Editing an antibody Fv against an Acinetobacter johnsonii protein

The antibody covered a patch of strands and the C-terminal tail of its target, a carboxypeptidase regulatory-like domain-containing protein from Acinetobacter johnsonii. The strands presented arginines and aspartates among other polar residues, while the tail offered a tyrosine, two leucines and exposed backbone.

Target sequence: MTDYAGFPELKKHFKIGYVRFVVNSTYHGSGAIDGDITKEMVNYANAKICVFDRINRALIWEFSPNTDGRYSVRNINPNREYFILAFDNAREYNAVIEDMVKPYDLLQ

Starting Fv: VH: QVQLVQSGAEVKKPGSSVKVSCKASGGTFDDYAFIWVRQAPGQGLEWMGRILPEYDHTNYAQKFQGRVTITADKSTTTAYMELSSLRSEDTAVYYCARHDLSYPYDPADDWGQGTLVTVSS VL: DIQMTQSPSTLSASVGDRVTITCRASQSIGYYLAWYQQKPGKAPKLLIYKAYRLESGVPSRFSGSGSGTEFTLTISSLQPDDFATYYCQQVYKPPYTFGQGTKLEIK

Here is the predicted structure of the unmutated complex.
């Protein structure tokens, strides 16, 4: 399994799971995105979550949700739009997309 | 187990100031928002303000704007709330609370024991 | 500022009863509502976040519902430990205001 844990700076900026972070001011900021992964109204953590730049479709962040099925990304640029894919690691459910995601600005 | 420990009760005269401390343990200090809430005797909960220590960013309720100052000291993992120009109606229990910024819409799930501030002549 | 209004202000009920407490927001807050329980002399204890999600360790007889401007907290079968004051709070935007509280008393 490919693992981003060798980048301590990434862990400093993000609190959950395996993360892919490029040191790039374009995507860094005061924003946060959070959500829930559920399966039949019950929390579901056996998933992979990918965050993309909405315009150029670049993969920004790839991680797993917490054991409670919740996920978040903090310190993301709130002035850009993203889309999010969630994949079922068990391959029992289709991938889910959330489009036009605008982060919550923590400094509001 | 209590992870937010507040300073002790205080008795103050009208016109003075009070500064309440909130010592945090557990977790990483910069990963939290710290919130101050007060409750006058027999009354409900009143949100006063918050600080995001990582960003040194504060929000205050309009009622307290100009009288309240919320600060944080990462080196001592302590948040502070100072209320100036005290009046008798400021008599209340002052709570600090925090929540993990991983979920920015989450409410405070960790509360201090409260600090009674009594304002009397 | 977003105003939060709870009803009723006081509710009398017996052990085993189903009780419902309502909270109304002055503008839409989506699902960003919390419910707390507070007993005399104690700090508030979080029960529900995101309108419907139970905080860890909270008994399943507590449930929350609603979105937008109308929200409810329900206790399906009241227990002796549930007699307390309950508060809603919006956590959508600062200032993060509380409702005025609902005191749940033994009948």
């Amino acid at each position: 399994m490919t693992d981003y844990a060798g980048f301590p700076e990434l862990k400093k900026h993000f609190k959950i799971g395996y993360v892919r972070f490029v040191v790039n001011s374009t995507y860094h900021g005061s924003g946060a995105i959070d959500g829930d992964i559920t399966k039949e109204m019950v929390n579901y953590a056996n998933a992979k979550i990918c965050v993309f730049d909405r315009i150029n479709r670049a993969l920004i962040w790839e991680f797993s949700p917490n054991t409670d099925g919740r996920y978040s990304v903090r310190n993301i640029n709130p002035n850009r739009e993203y889309f999010i894919l969630a994949f079922d690691n068990a391959r029992e459910y289709n991938a889910v997309i959330e489009d036009m995601v605008k982060p919550y600005d923590l400094l509001q | 187990q209590v992870q937010l420990v507040q300073s002790g009760a205080e008795v103050k005269k009208p016109g003075s100031s009070v500064k309440v401390s909130c010592k945090a343990s557990g977790g990483t200090f910069d990963d939290y928002a710290f919130i101050w809430v007060r409750q006058a005797p027999g009354q409900g909960l009143e949100w006063m303000g918050r600080i995001l220590p990582e960003y040194d960013h504060t929000n205050y309720a309009q009622k307290f704007q100009g009288r309240v100052t919320i600060t944080a000291d990462k080196s001592t993992t302590t948040a502070y709330m100072e209320l100036s120009s005290l009046r008798s109606e400021d008599t209340a229990v002052y709570y600090c609370a925090r929540h993990d910024l991983s979920y920015p819409y989450d409410p405070a799930d960790d509360w201090g024991q409260g600090t009674l501030v009594t304002v009397s002549s | 500022d977003i105003q939060m209004t709870q009803s009723p202000s006081t509710l009398s009920a017996s052990v085993g009863d189903r009780v419902t407490i309502t909270c109304r927001a002055s503008q839409s807050i989506g699902y960003y509502l919390a419910w707390y329980q507070q007993k005399p002399g104690k700090a508030p204890k979080l029960l529900i976040y995101k309108a419907y999600r139970l905080e860890s360790g909270v008994p399943s007889r507590f449930s929350g519902s609603g979105s937008g401007t109308e929200f409810t907290l329900t206790i399906s079968s009241l227990q002796p430990d549930d007699f307390a004051t309950y508060y809603c709070q919006q956590v959508y935007k600062p200032p993060y205001t509380f409702g005025q509280g609902t005191k749940l008393e033994i009948k």

All structures and changes in binding were computed, and none was checked by experiment. Antibody residues are marked HC (heavy chain) or LC (light chain) and numbered sequentially along each chain; unmarked residues belong to the target.

At the start, CDR-H3 lay across the target strand running from Arg70 to Arg74, and CDR-H2 reached from Arg74 and Asn75 to the tail at Leu106 to Gln108. The light chain met Asp36, Arg70 and Tyr104. Each mutant was built on, and compared with, the best design so far, called the working design.

The predicted binding call for HC Y103L + LC Y96W was essentially no change. In CDR-H3, HC Tyr103 had hydrogen-bonded to Asn66 and rested on Arg70, Tyr71 and Ser72, whereas leucine lay against Tyr18 and Arg70. In CDR-L3, tryptophan lost the hydrogen bond from LC Tyr96 to Tyr104. Neither hydroxyl seemed essential, and the working design stayed as it was.

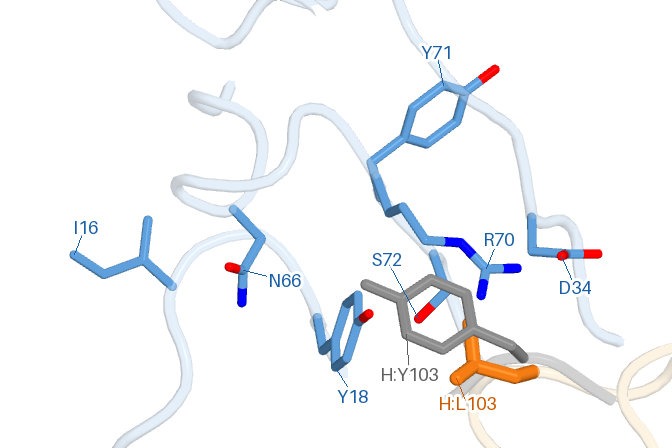
HC Y103L near target Tyr18, Asn66 and Arg70, with the old side chain gray, the new one orange and target residues blue. Dashes in these pictures mark polar contacts in a single prediction; the text counts only contacts that most of the models share.

Once HC R50Y + HC S102I was made, the predicted interaction was severely undermined. HC Arg50 in CDR-H2 had hydrogen-bonded to the backbone of Leu106, and the backbone of HC Ser102 in CDR-H3 to Ser72. The mutant could not be placed reliably on the target, so its contacts offered no explanation.

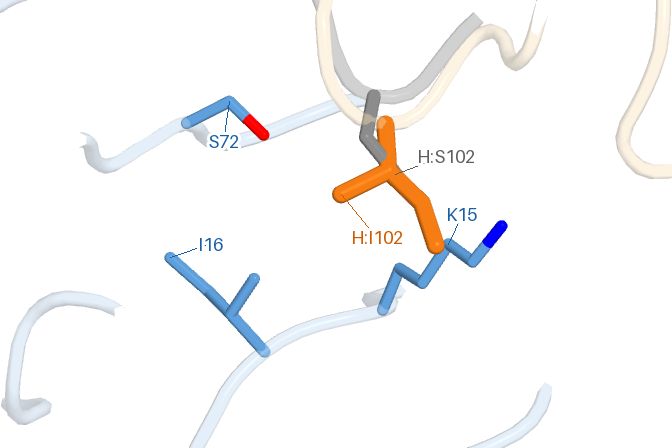
HC S102I, laid onto the earlier design's pose, beside target Lys15, Ile16 and Ser72.

HC R50Y + HC H57F greatly weakened predicted binding. HC His57, also in CDR-H2, had leaned on Leu107 and hydrogen-bonded to the backbone of Leu107 and Gln108, bonds that a phenylalanine ring cannot make. A looser hold on the tail was a plausible cause, but again no trustworthy pose emerged.

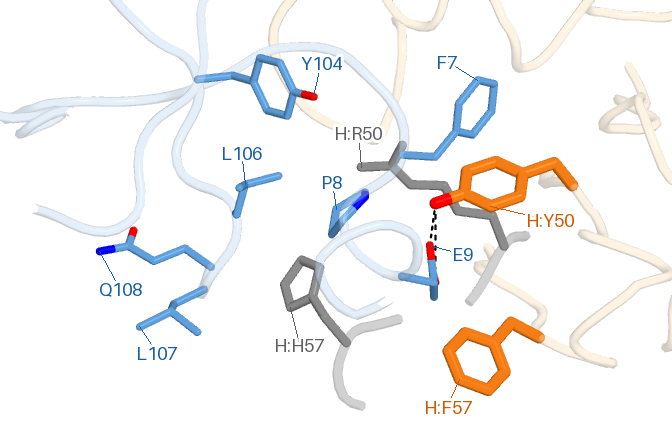
HC R50Y + HC H57F with target Tyr104, Leu106, Leu107 and Gln108.

The computed call for HC Y55E + HC H57L was a large loss. HC Tyr55 in CDR-H2 had covered Leu106 and Leu107 while hydrogen-bonding to Asn75. Glutamate would put a charge beside those leucines, and HC Leu57 would lack histidine's polar atoms. Without a dependable model of the complex, this remained an inference.

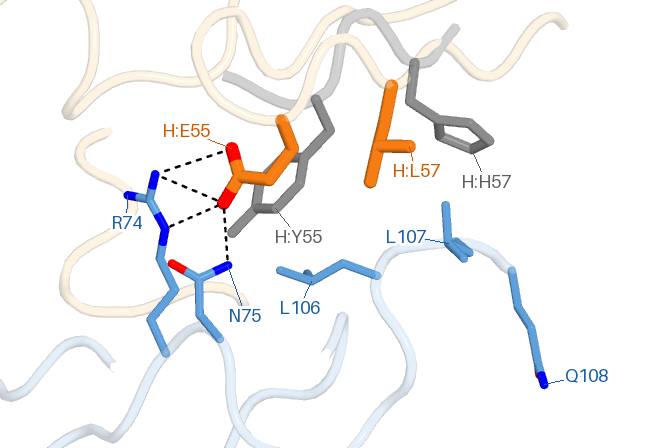
HC Y55E + HC H57L with target Asn75, Leu106, Leu107 and Gln108.

With HC L101E + HC S102D in place, the modelled interaction was undermined. HC Leu101 had rested against Arg74. Both new CDR-H3 carboxylates formed salt bridges with that arginine, but its existing bridge to HC Asp31 in CDR-H1 disappeared. The acids may have competed for one partner while each paid the cost of shedding water.

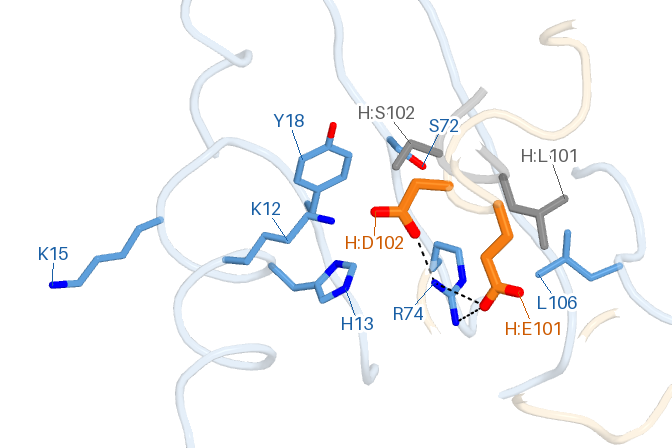
HC L101E + HC S102D around target Tyr18, Ser72 and Arg74.

HC S102N + LC R53K strengthened predicted binding, and both edits were carried forward. HC Asn102 exchanged serine's backbone bond to Ser72 for hydrogen bonds to Arg74 and the backbone of Gly17. In CDR-L2, LC Lys53 kept the salt bridge to Asp36 without arginine's close approach to the like-charged Arg70, although LC Lys50 now sat near that residue. A neutral amide probably suited this polar spot, but either edit could have contributed.

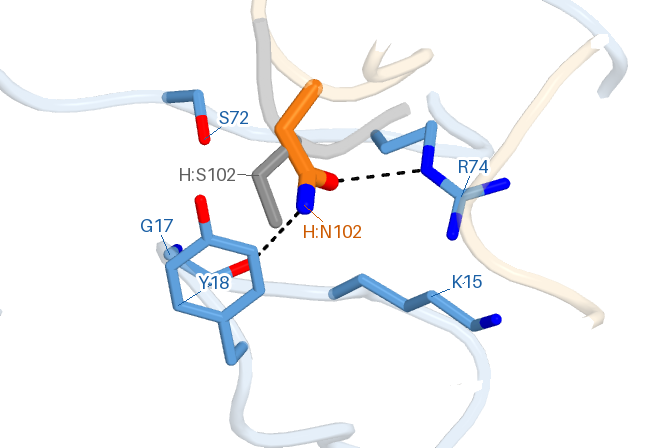
HC S102N among target Gly17, Ser72 and Arg74.

For HC Y103H + HC D106H, the predicted call was a loss. HC His103 hydrogen-bonded to Tyr18 and Arg70 but gave up tyrosine's contacts with Asp34, Asn66 and Ser72. Further along CDR-H3, HC Asp106 had formed a salt bridge with Arg70, and its replacement found no lasting partner. The new bonds apparently did not repay the lost packing and charge pairing.

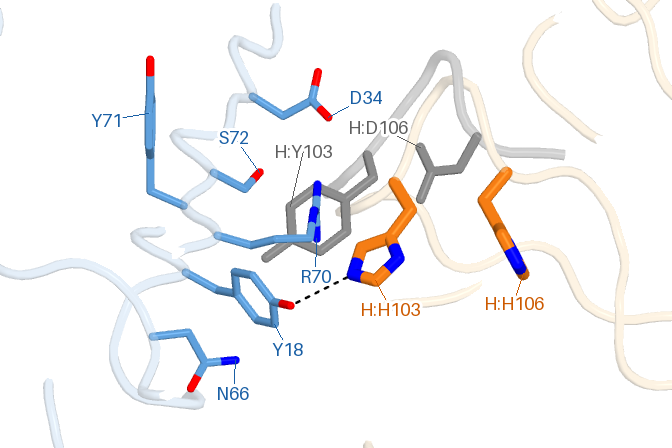
HC Y103H + HC D106H near target Tyr18, Asp34 and Arg70.

Once HC Y103F + HC Y105R was made, the computed interaction was strengthened, and this mutant became the working design. HC Phe103 lost the bond to Asn66 but added Tyr71 to the ring's contacts with Asp34, Arg70 and Ser72. HC Arg105 lay against Tyr104, as tyrosine had, and between the edits HC Pro104 regained contact with Leu106. The loop may have seated better, though the two effects were not separated.

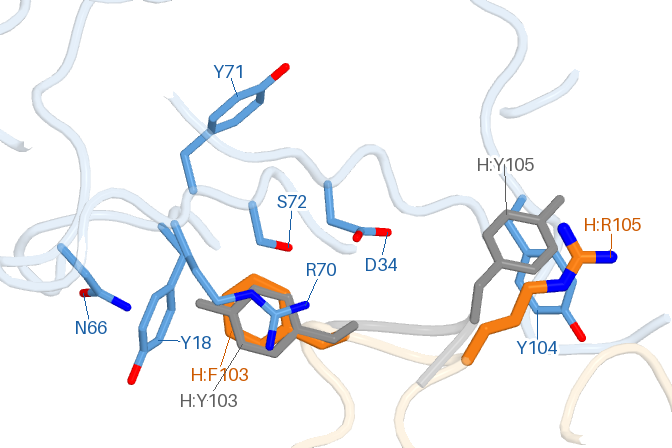
HC Y103F + HC Y105R with target Asp34, Arg70, Tyr71 and Tyr104.

HC E54T + LC Y92D left predicted binding about the same and was not kept. HC Glu54 in CDR-H2 had formed salt bridges with Arg20 and Arg74 and a hydrogen bond to Asn75; threonine only grazed Arg74. In CDR-L3, LC Asp92 replaced a glancing contact with a bond from its backbone to Tyr104. The salt bridges may have been worth little, or the edits may have offset each other.

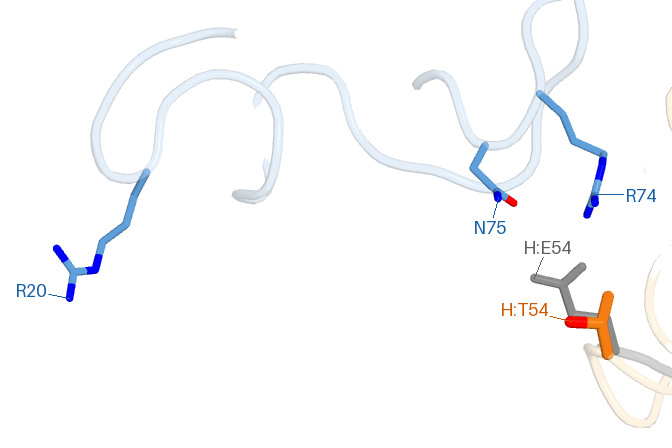
HC E54T beside target Arg20, Arg74 and Asn75.

The predicted binding call for LC Y92D + LC Y96F was a gain, and both edits joined the working design. LC Asp92 again bonded through its backbone to Tyr104, which LC Phe96 only brushed, as LC Tyr96 had by this stage. LC Pro94 now met Gln108, and HC Arg50 recovered a bond to the Leu106 backbone that had lapsed. Retaining HC Glu54 may have let a benefit of LC Y92D show, or LC Y96F may itself have helped.

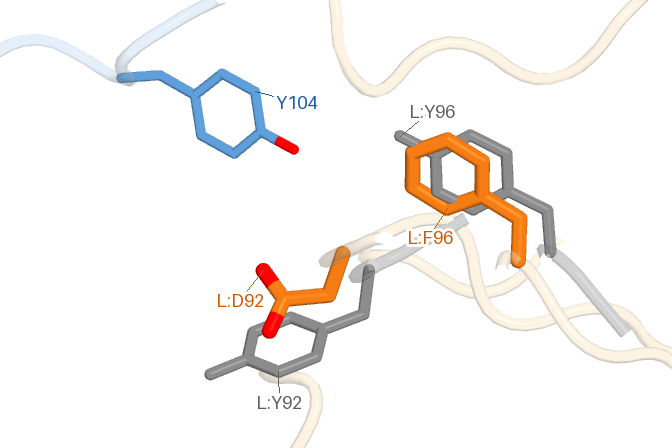
LC Y92D + LC Y96F beside target Tyr104.

After HC L101I + HC N102I, the modelled interaction was weaker. HC Ile101 touched Arg74 and Leu106, just as leucine had. HC Ile102 stayed against Tyr18 and Ser72 but lost asparagine's packing and hydrogen bond with Arg74, which also parted from HC Asp31. Depriving that arginine of polar partners was a likely cost.

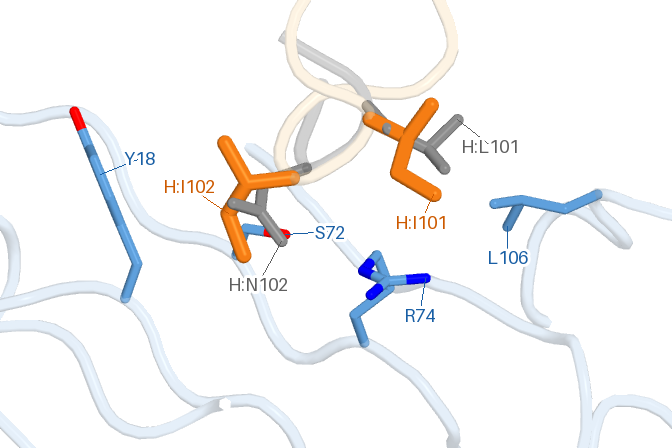
HC L101I + HC N102I with target Tyr18, Ser72, Arg74 and Leu106.

HC L52E + HC L101Y sharply weakened predicted binding. Both original leucines had touched Leu106, and neither replacement did. HC Glu52 in CDR-H2 paired with Arg74 instead, while HC Tyr101 engaged Arg20, Arg74 and Asn75. Arg74 lost its bridges to HC Asp31 and HC Glu54. The new contacts seemed a poor trade for nonpolar cover on the tail and the established charge pairs.

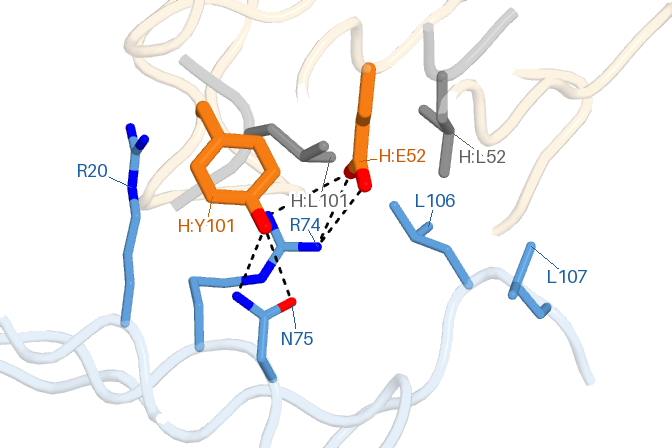
HC L52E + HC L101Y among target Arg20, Arg74, Asn75 and Leu106.

The computed call for HC Y55L + HC N102L was a large loss. HC Leu55 still covered Leu106 and Leu107 but could not make tyrosine's hydrogen bonds to Arg74 and Asn75. HC Leu102 touched Arg74 without bonding to it, and the salt bridges from HC Asp31 to Arg74 and HC Glu54 to Arg20 broke. Nonpolar contact alone apparently could not sustain this polar network.

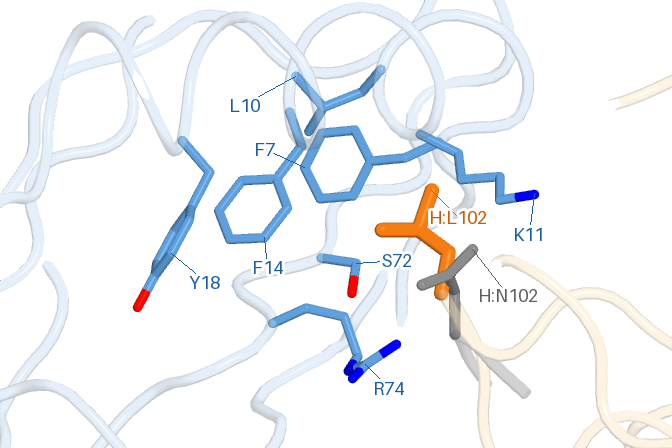
HC N102L near target Tyr18, Ser72 and Arg74.

Once HC L52D + LC K53T was made, the predicted interaction was badly undermined. HC Asp52 scarcely reached Leu106, and HC His57 and HC Asn59 lost their bonds to the tail backbone. LC Thr53, short and uncharged, gave up the salt bridge to Asp36. An acid again looked ill suited to replacing HC Leu52, though the light-chain edit may have shared the blame.

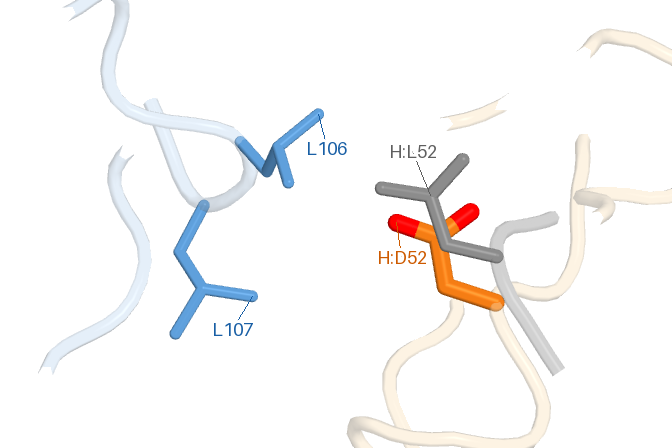
HC L52D beside target Leu106 and Leu107.

HC R50S + HC F103Q greatly weakened modelled binding. HC Ser50 lost arginine's bond to the Leu106 backbone and found nothing in its place. Of the four residues that HC Phe103 had rested on, glutamine kept only Arg70, and HC Asp106 came close to the like-charged Asp34. The antibody had probably loosened its grip on the tail and the strands at once.

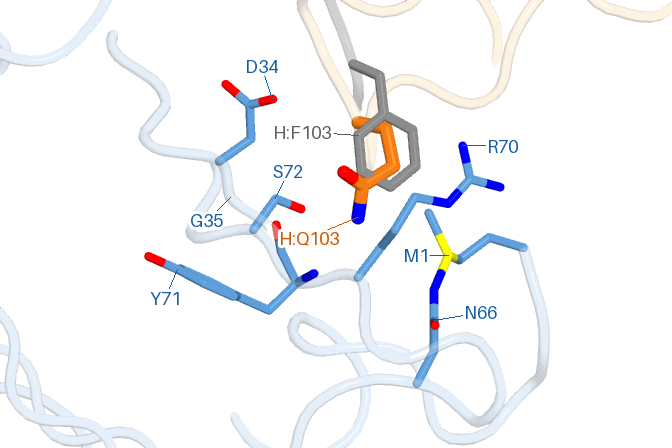
HC F103Q with target Asp34, Arg70, Tyr71 and Ser72.

For HC Y55R + HC H57Y, the predicted call was a loss. HC Tyr57 reproduced histidine's contacts with Leu107 and Gln108. HC Arg55 kept Asn75 and Leu107 and reached Gly29 and Ser30, but let go of Arg74 and Leu106. A positive charge may have been unwelcome so near Arg74, although neither edit was tested alone.

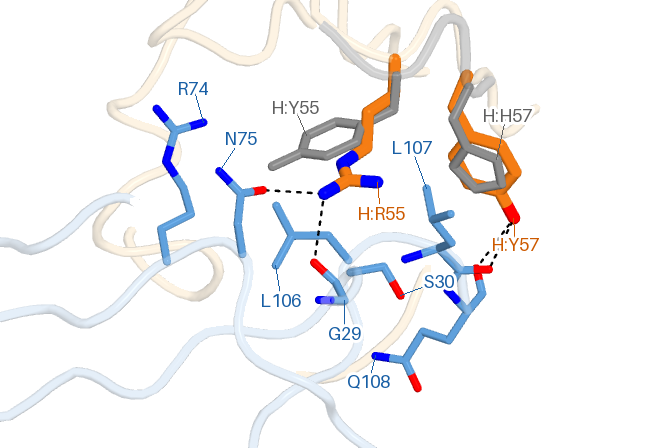
HC Y55R + HC H57Y among target Gly29, Ser30, Arg74, Asn75 and Leu107.

With HC Y55D + HC N102D, the computed interaction was undermined. HC Asp55 retained only tyrosine's contact with Leu107. HC Asp102 formed salt bridges with Lys15, Arg20 and Arg74, but HC Asp31 lost Lys15 and HC Glu54 lost both arginines. The new charge pairs seemed merely to displace old ones, leaving nothing to make up for the missing ring.

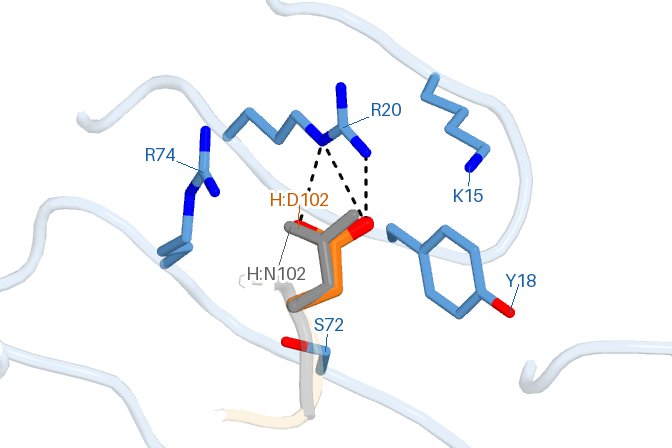
HC N102D with target Lys15, Arg20, Ser72 and Arg74.

HC Y55F + HC N59D weakened predicted binding. Lacking the hydroxyl, HC Phe55 made no bonds to Arg74 or Asn75, and it left Leu106 to lie against Ser30 and Leu107. Nearby in CDR-H2, HC Asp59 lost asparagine's bond to the Gln108 backbone, and the bonds from HC His57 to the tail went too. Aspartate cannot donate a hydrogen bond as the amide can, so either edit could have been costly.

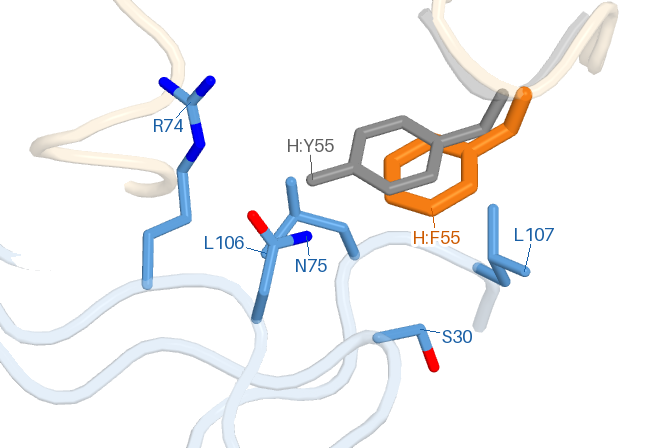
HC Y55F near target Ser30, Arg74, Asn75 and Leu107.

The best design overall carried HC S102N + HC Y103F + HC Y105R + LC R53K + LC Y92D + LC Y96F. It was predicted to bind far better than the starting Fv, and its interface was modelled with confidence.

Final Fv: VH: QVQLVQSGAEVKKPGSSVKVSCKASGGTFDDYAFIWVRQAPGQGLEWMGRILPEYDHTNYAQKFQGRVTITADKSTTTAYMELSSLRSEDTAVYYCARHDLNFPRDPADDWGQGTLVTVSS VL: DIQMTQSPSTLSASVGDRVTITCRASQSIGYYLAWYQQKPGKAPKLLIYKAYKLESGVPSRFSGSGSGTEFTLTISSLQPDDFATYYCQQVDKPPFTFGQGTKLEIK

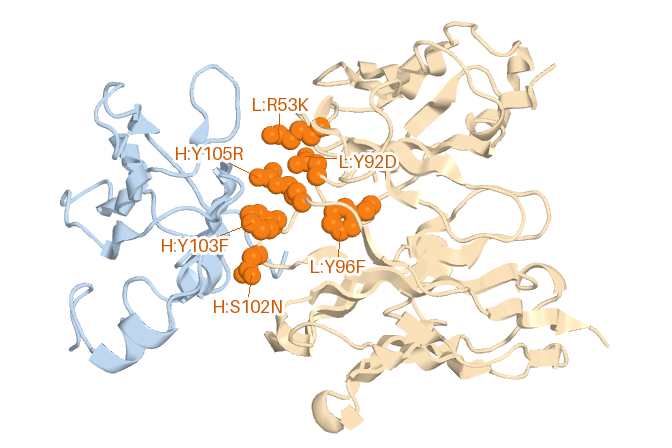
The final complex, with the target pale blue, the antibody pale orange and the side chains that differ from the start as orange spheres.

The predictions favored a binder that held the target's tail with both nonpolar cover and hydrogen bonds: HC Leu52 and HC Leu101 against Leu106, and HC Arg50, HC His57 and HC Asn59 along the backbone. HC Tyr55 linked the tail to Arg74 and Asn75 through its ring and hydroxyl, and every mutant that replaced it fared worse, though always with a second edit.

On the strands, the models favored a neutral amide at HC 102, acids at HC 31 and HC 54 facing Arg20 and Arg74, phenylalanine at HC 103, an acid at HC 106 for Arg70 and lysine at LC 53 for Asp36. Around Tyr104 they favored HC Arg105, LC Asp92 and LC Phe96, each adopted as half of a pair. They argued against crowding more acids around Arg74, placing nonpolar side chains at HC 102, and swapping the ring at HC 103 or the leucines over the tail for more polar residues.